Designing a Minibinder for the FDX-ACB Domain of Bartonella henselae Phenylalanine–tRNA Ligase

Asp42 is an acidic residue in hydrophobic company. It lies on a strand of the target with Phe41 on one side and Val43 and Phe44 on the other, so a binder arriving here has to satisfy a negative charge and cover aromatic rings at the same time. The target is the FDX-ACB domain of the phenylalanine–tRNA ligase beta subunit from Bartonella henselae, part of an enzyme that loads phenylalanine onto its tRNA. Around Asp42 the site also offers two more acids, Asp9 and Glu59, along with Phe10, Ala11, Gln39 and Ala57 on the strands, a basic Arg7, and a loop carrying Leu93 and Arg94.

Target sequence: SSLQMVRRDFAFVVDKMVDSSLIVRAASGADKKLIHSVQVFDVFEDLSLGEEKKSVAIEVALQPIERTLTDEDIEELALKLVENVTRMTGASLR

The binder is a 93-residue helical minibinder that meets this surface mainly through its fourth and fifth helices. In the starting model, helix 4 brings Ser54, Ile57, Arg58, Ser61 and Arg64, and helix 5 brings Pro79, Tyr82, Ala86 and Gln89, among others.

Starting binder sequence: SRELVFRLVDLYVEEGDYEGAVQVLVDARRRAGPGDRELLGRLVEVTDEMPRPSAAIRSLSGARAEFPEDAEVFNEALPAKYAALAEDQAARR

The two are predicted to dock like this:
């Protein structure tokens, strides 16, 4: 496909015992058709969040298949992704 | 020389090539060795000028990975970048 890939960054706050791989799996599973890849680009234990919390930054790459994604399509995907990561990991949005 | 490194960094920043500026500083820090706070301080300043918070986070995270003995320098800068990223995410809702 020649459709442009769309990249979006997210940051989540989780218990520091939560494995980043679970965050990646939860994010990837939010839409297996559109989500091409999920990559962690930072993990940061910021004490201002609480002693047992960390921030995890991820990049989500969306690959359209049949048509270009509208802003609404991307927003709907982002809501599903946040919902799924929150449910599976206990995360809050950073 | 240190002065030439900083002048080159300034030129990269002027051109808007912030990642290039960071790379110059990383290379210079590699040559200077541990304990050179001035080069890392300038690196943090460059990340303050980056228009995208996620780019700043990537640069700080990469520098921390390469110079883990100086992790405190980068960890001190990161909370503001994460706060800025969170504001960008909220504005998109």
């Amino acid at each position: 496909s020649s459709l442009q890939m769309v990249r979006r960054d997210f940051a989540f706050v989780v218990d520091k015992m939560v494995d980043s791989s679970l965050i990646v799996r939860a994010a990837s599973g939010a839409d297996k058709k559109l989500i091409h890849s999920v990559q962690v680009f930072d993990v940061f234990e910021d004490l201002s969040l609480g002693e047992e919390k960390k921030s995890v930054a991820i990049e989500v790459a969306l690959q359209p298949i049949e048509r270009t994604l509208t802003d609404e399509d991307i927003e709907e995907l982002a809501l599903k992704l946040v919902e799924n990561v929150t449910r599976m990991t206990g995360a809050s949005l950073r | 020389s240190r002065e030439l490194v900083f002048r080159l960094v300034d030129l990269y920043v002027e051109e808007g090539d912030y990642e290039g500026a960071v790379q110059v500083l990383v290379d210079a820090r590699r040559r200077a060795g541990p304990g050179d706070r001035e080069l890392l301080g300038r690196l943090v300043e460059v990340t303050d000028e980056m228009p995208r918070p996620s780019a700043a986070i990537r640069s700080l995270s990469g520098a921390r990975a390469e110079f883990p003995e100086d992790a405190e320098v980068f960890n001190e800068a990161l909370p503001a970048k994460y706060a800025a990223l969170a504001e960008d995410q909220a504005a998109r809702r």

Every structure and every binding outcome described here is computed, not measured at the bench. Each design below is compared with the best design so far, which at first is the starting binder.

Is it true that R58D/R93L would leave binding unaffected? Arg58, on helix 4 of the binder, forms salt bridges with the target's Asp9 and Glu59 and lies against Phe41. The binder's Arg93, near the end of the chain, only brushes the target's Glu75 and Leu93. No: predicted binding drops by a large margin, and the starting binder is kept. The model no longer places the binder reliably, so there are no new contacts to read. A likely reason is charge, since Asp58 would set a negative group beside two acids.

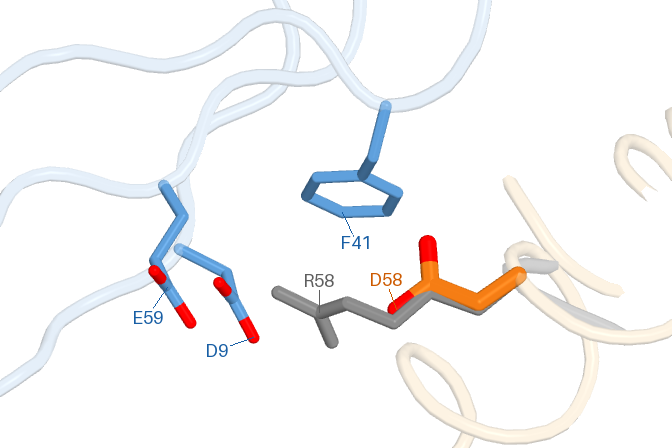
R58D laid onto the earlier design's pose, near the target's Asp9, Phe41 and Glu59, with the old side chain in gray, the new one in orange and target residues in blue. In every panel, a dashed line is a polar contact in that particular model; some don't hold up in repeat predictions, and the text doesn't count them.

How does R29L/I57V/P79Q alter the interaction between binder and target? Arg29 on helix 2 has no lasting contact with the target. Ile57 on helix 4 nestles against the target's Phe41 and Asp42, and Pro79 on helix 5 rests on Phe44 and Asp46. The interaction is predicted to be greatly diminished, and the starting binder stays in place. Again no trustworthy pose emerges. The lost contacts don't explain so large a fall, because valine is only slightly smaller than isoleucine and glutamine could still reach the surface.

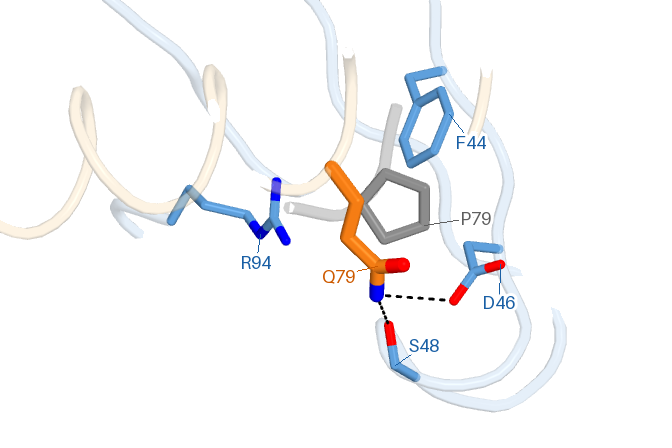
P79Q, near the target's Phe44, Asp46, Ser48 and Arg94.

Is P53Y/P79R/L85F expected to be affinity-enhancing or affinity-reducing? Pro53, at the start of helix 4, has no steady partner on the target. Pro79 covers Phe44 and Asp46, and Leu85 on helix 5 grazes Asp9 and Ala11. It is expected to be enhancing, by a clear margin, and all three substitutions are carried forward. Arg79 now forms a salt bridge with the target's Asp46 while lying along Phe44 and Ser48, Phe85 covers Asp9, Phe10 and Ala11, and Tyr53 makes light contact with Asp9 and Phe41. Elsewhere, the binder's Arg52 gains salt bridges with Asp9 and Glu59, while Arg58 loses its bridge to Asp9. The added charge pairing and aromatic surface probably help, though the three changes can't be separated.

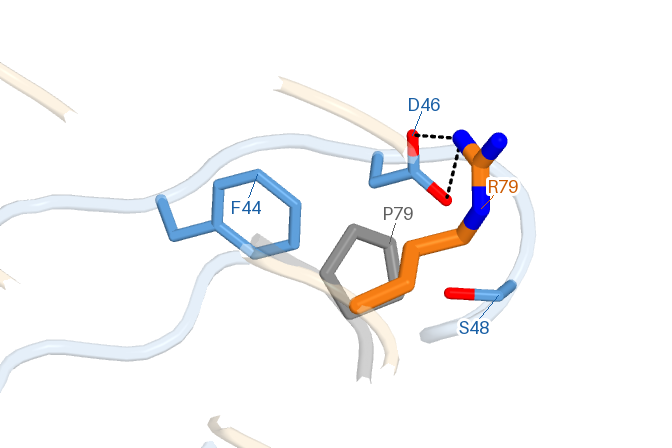
P79R, near the target's Phe44, Asp46 and Ser48.

Relative to the best design so far, is R52Y/R79E/R93N a tighter or a looser binder? Arg52, in the loop before helix 4, bridges the target's Asp9 and Glu59, Arg79 bridges Asp46, and Arg93 has almost no contact with the target. The prediction is looser, and much so; the best design so far is unchanged. No dependable pose remains. Glu79 would probably face Asp46 with a matching negative charge, but any of the three substitutions may share the blame.

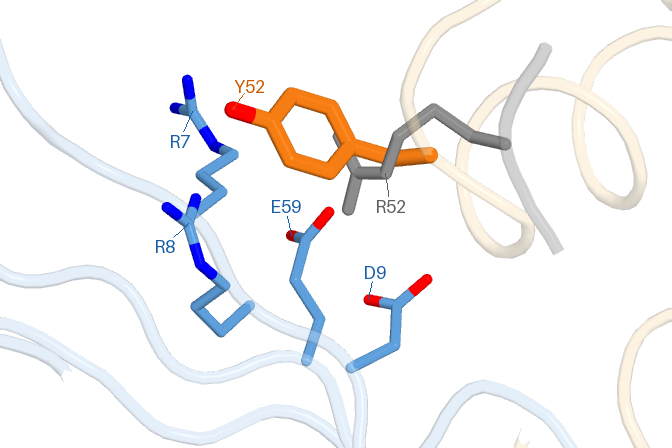
R52Y, near the target's Arg7, Arg8, Asp9 and Glu59.

Does Y53R/Y82D/A86R disrupt the binder's association with the target? Tyr53 touches Asp9 and Phe41 lightly. Tyr82, on helix 5, spreads over the target's Ala11, Asp42, Phe44, Ser55 and Ala57 and hydrogen-bonds to Asp42. Ala86, one turn further on, sits against Arg94. Yes, association is predicted to be severely disrupted, and none of the three is kept. The binder's placement becomes uncertain. Like charges offer a plausible reason: Asp82 would meet Asp42, and Arg86 would meet Arg94.

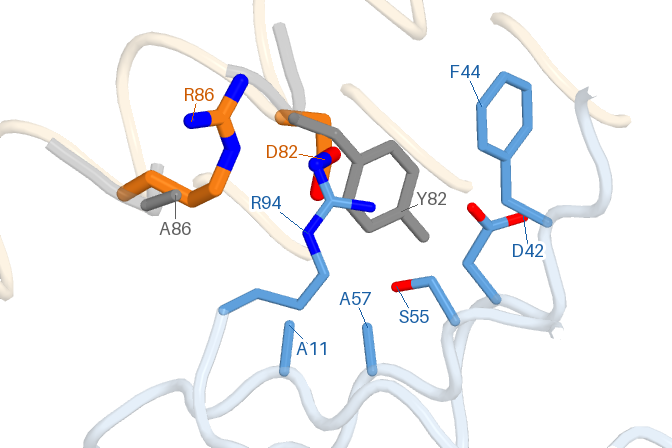
Y82D and A86R, near the target's Ala11, Asp42, Phe44, Ser55, Ala57 and Arg94.

If we make I57R/R64L/N75V, do we lose affinity? Ile57 lies against the target's Phe41 and Asp42. Arg64, further along helix 4, makes slight contact with Val43 and Phe44, and Asn75 on helix 5 does the same with Phe44 and Asp46. Yes, predicted affinity falls steeply, and the best design so far stands. With no reliable pose, the contacts can only be inferred. Arg57 would put a long, charged side chain where a compact, nonpolar one had covered Phe41, which may be the main problem.

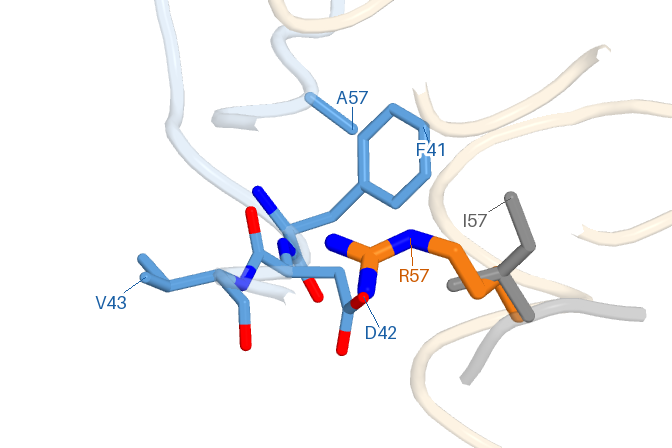
I57R laid onto the earlier design's pose, near the target's Phe41, Asp42, Val43 and Ala57.

Would P51N/Y82R leave binding to the target unaffected? Pro51, in the loop before helix 4, has no steady contact. Tyr82 still has its broad contact with Ala11, Asp42, Phe44, Ser55 and Ala57, and its hydrogen bond to Asp42. No, binding is predicted to rise by a large margin, and both substitutions are carried forward. Arg82 forms a salt bridge with Asp42, lies on Phe44, and makes a hydrogen bond to Arg94 through its own backbone. Asn51 touches nothing steadily. There are costs: Arg52 gives up its bridge to Asp9 and ends up close to the like-charged Arg7, and Ser61 loses a hydrogen bond to Asp42. The likeliest gain is the full positive charge that now answers Asp42.

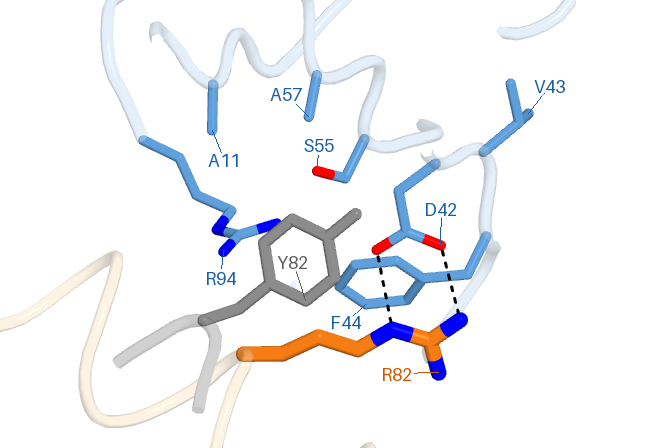
Y82R, near the target's Ala11, Asp42, Val43, Phe44, Ser55, Ala57 and Arg94.

What does Y53H/F85L/Q89A do to the interaction? Tyr53 now hydrogen-bonds to Asp9 through its backbone. Phe85 covers the target's Asp9, Phe10, Ala11 and Phe41, while the side chain of Gln89 hydrogen-bonds to the backbone of Ala11 and rests on Leu93. The interaction is predicted to be diminished, plainly but not drastically, so the best design so far remains. Leu85 keeps only Phe41, Ala89 merely brushes Arg94, and His53 loses the backbone hydrogen bond. Smaller side chains at 85 and 89 probably leave too much of the surface uncovered.

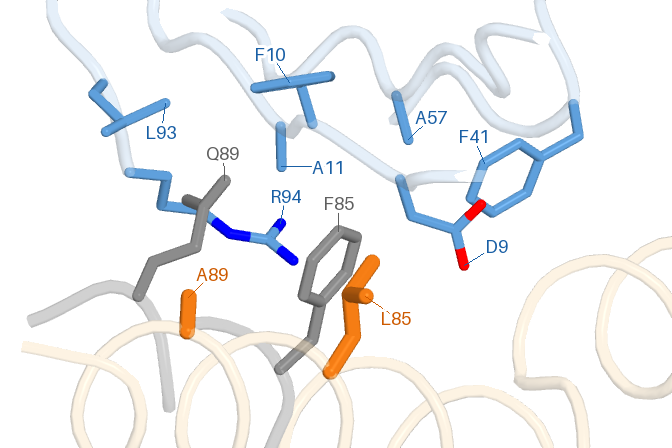
F85L and Q89A, near the target's Asp9, Phe10, Ala11, Phe41, Ala57, Leu93 and Arg94.

Is R52E/R58D expected to enhance affinity or reduce it? Arg52 sits close to the target's Arg7 and bridges Glu59. Arg58 also bridges Glu59, hydrogen-bonds to Gln39 and covers Phe41. It is expected to be strongly reducing, and neither substitution is retained. The model can't settle on a placement. Both replacements would bring negative charge towards Glu59 in place of positive charge, which probably accounts for much of the fall.

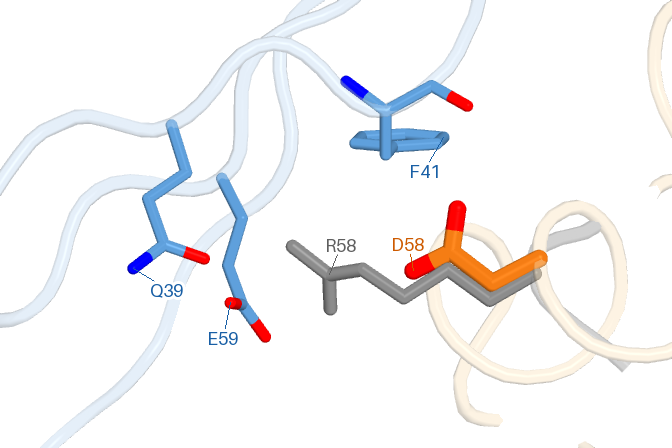
R58D laid onto the earlier design's pose, near the target's Gln39, Phe41 and Glu59.

Is R52V/F67R a tighter or a looser binder than the best design so far? Arg52 holds Glu59 but crowds Arg7, and Phe67, in a loop, is away from the target. Neither: predicted affinity is about the same, and the best design so far is not replaced. Val52 has no steady contact, Arg67 has none either, and Tyr53 loses its backbone hydrogen bond to Asp9. Perhaps the salt bridge Arg52 gives up is offset by relief from the like charge of Arg7.

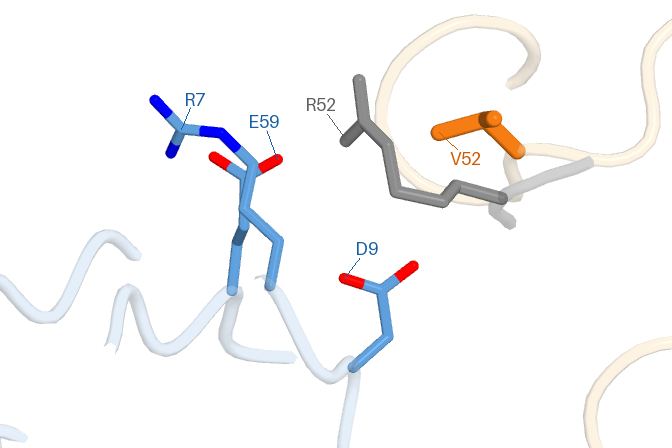
R52V, near the target's Arg7, Asp9 and Glu59.

Does Y53K/R82N/F85I disrupt the association? Tyr53 contributes its backbone hydrogen bond to Asp9, Arg82 its salt bridge to Asp42 and its contact with Phe44, and Phe85 its cover over Asp9, Phe10, Ala11 and Phe41. Yes, the prediction is a severe disruption, and the best design so far holds. No confident arrangement is left to inspect. Asn82 is polar but uncharged, so it probably can't replace the arginine's pairing with Asp42, though the other two substitutions may matter as well.

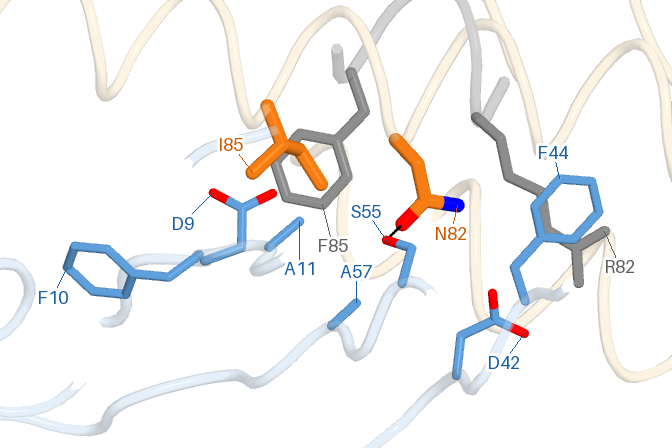
F85I and R82N, near the target's Asp9, Phe10, Ala11, Asp42, Phe44, Ser55 and Ala57.

If we make R82Y/Q89G/R93W, is affinity lost, kept or gained? Arg82 bridges Asp42, Gln89 hydrogen-bonds to the backbone of Ala11, and the binder's Arg93 now hydrogen-bonds to the backbone of the target's Leu93. Predicted affinity is lost, by a large margin, and the substitutions are dropped. This time a pose survives, but it shifts. Tyr82 hydrogen-bonds to Asp42 and touches Phe44 and Ser55, Trp93 covers Asp9, Phe10 and Ala11, and Gly89 reaches nothing. Arg58 even regains a bridge to Asp9. The new contacts probably don't repay the lost charge pairing at Asp42 and the lost hydrogen bonds of Gln89 and Arg93.

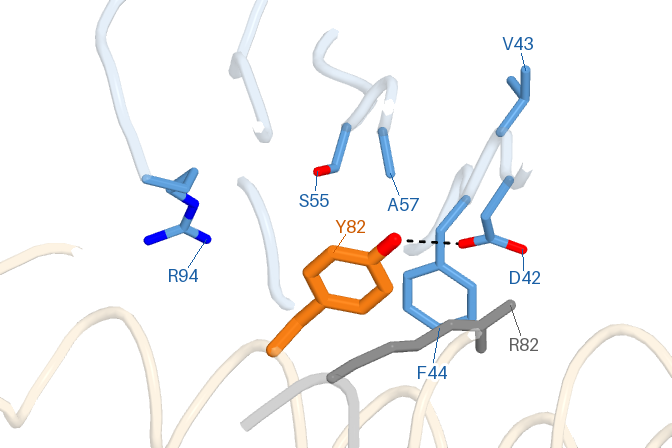
R82Y, near the target's Asp42, Val43, Phe44, Ser55, Ala57 and Arg94.

Could Y53M/S54L/F85Y leave binding unaffected? Ser54, in the first turn of helix 4, hydrogen-bonds to Asp9 and Glu59 and lies against Phe41. Tyr53 supplies a backbone hydrogen bond to Asp9, and Phe85 covers Phe10 and its neighbors. No, binding is predicted to drop sharply, and the best design so far is untouched. The pose is lost. Leu54 can't hydrogen-bond through its side chain to the two acids, a likely contributor, but the trio can't be untangled.

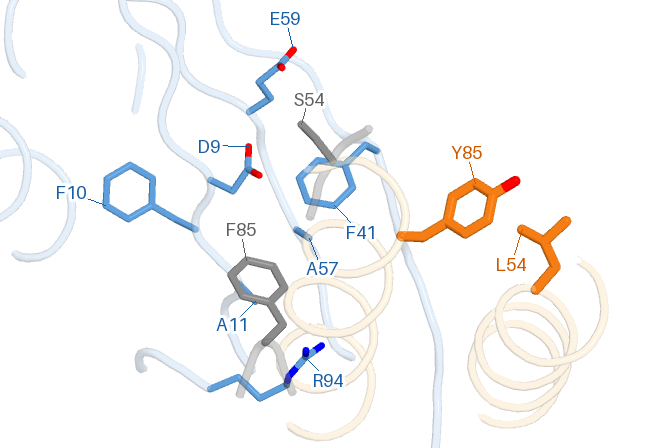
S54L and F85Y laid onto the earlier design's pose, near the target's Asp9, Phe10, Ala11, Phe41, Ala57, Glu59 and Arg94.

How does D27E/S61R/A86S change the interaction? Asp27, on helix 2, is away from the target. Ser61 on helix 4 has had no steady contact since Arg82 arrived, and Ala86 rests on Arg94. The interaction is predicted to be enhanced, by a clear margin, and all three substitutions are carried forward. Arg61 forms a salt bridge with Asp42 and lies against it, Ser86 hydrogen-bonds to Arg94, and Glu27 still touches nothing. Extra positive charge beside Asp42 is a plausible source of the gain, with Ser86 perhaps adding to it.

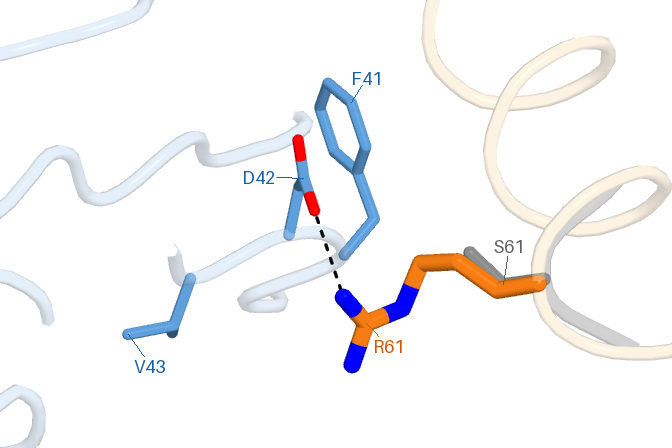
S61R, near the target's Phe41, Asp42 and Val43.

Is G41S/T47A/S59E expected to enhance affinity, reduce it or do neither? Gly41 and Thr47 are on helix 3 and Ser59 is on helix 4, and none of them contacts the target. It is expected to be reducing, by a plain margin, so the best design so far stays. The new side chains don't reach the target either. The one recorded loss is the hydrogen bond from the binder's Arg93 to the backbone of Leu93, and the contacts don't show why these distant substitutions would cause it.

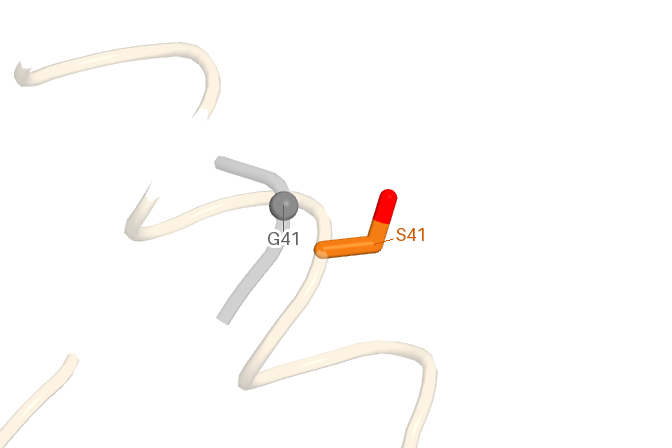
G41S, with no target residue close enough to be drawn.

Is M50Y/R52V/A83D tighter or looser than the best design so far? Met50, in the loop before helix 4, and Ala83, on helix 5, have no steady contact, while Arg52 bridges Glu59 beside Arg7. Looser, by a plain margin in the prediction, and the best design so far is kept. Tyr50, Val52 and Asp83 all lack steady contacts, and Tyr53 again loses its backbone hydrogen bond to Asp9. R52V made little difference alongside F67R, so it may not be the cause here, and the contacts leave the matter open.

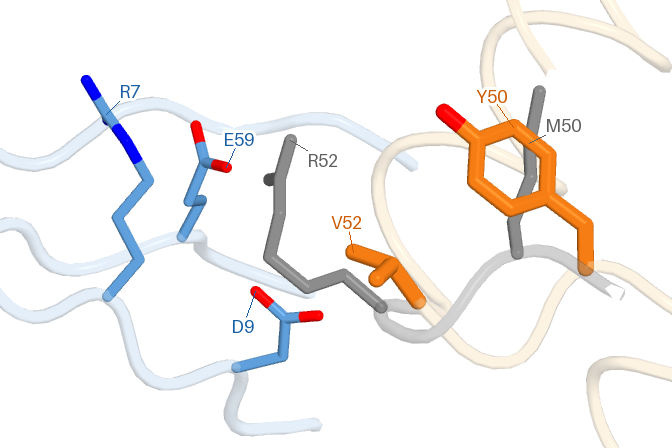
R52V and M50Y, near the target's Arg7, Asp9 and Glu59.

The overall best is therefore the design that took in D27E/S61R/A86S, on top of P51N/Y82R and P53Y/P79R/L85F. Its predicted binding is far better than that of the starting binder, and its modelled pose is confident.

Final binder sequence: SRELVFRLVDLYVEEGDYEGAVQVLVEARRRAGPGDRELLGRLVEVTDEMNRYSAAIRSLRGARAEFPEDAEVFNEALRAKRAAFSEDQAARR

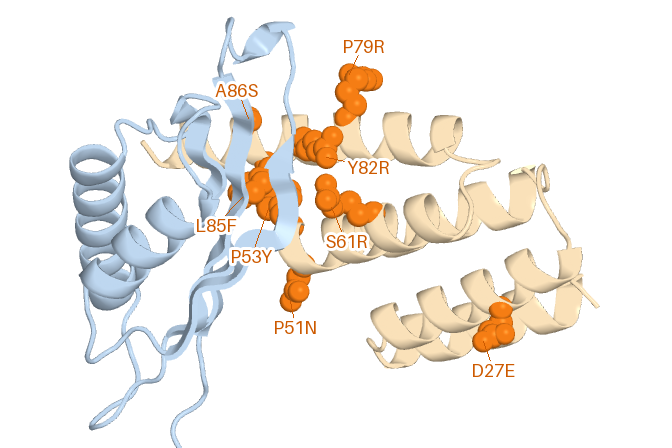
The whole final complex, with the target in pale blue, the binder in pale orange, and the side chains that differ from the start as orange spheres.

What does this target want from a binder? The predictions favor positive charge around Asp42, supplied by arginine at binder positions 82 and 61. At 82, tyrosine served in the early designs, but returning to it later came with a large predicted loss, and aspartate and asparagine also appeared only in losing designs. Arginine at 58 suits Glu59, Gln39 and Phe41, and both designs with aspartate there fell far.

Between the charges, the predictions favor a fitted nonpolar surface: isoleucine at 57 against Phe41, and phenylalanine at 85 over Phe10, Ala11 and Phe41. Leucine, isoleucine and tyrosine at 85 all came in losing designs, always with other substitutions. Small polar groups fill in the edges, with serine at 54 for Asp9 and Glu59, glutamine at 89 for the backbone of Ala11, and serine at 86 for Arg94.

Some positions are less certain. Arg52 could become valine with little predicted change in one design, yet glutamate there came with a large loss. Arg79 arrived in an improved design, but it is not among the main contacts of the final model. Tyr53 contributes through its backbone, so the value of its side chain is unclear. The safest advice is to avoid acids facing Asp9, Asp42 or Glu59, avoid extra positive charge against Arg94, and not assume that residues far from the target are free to change.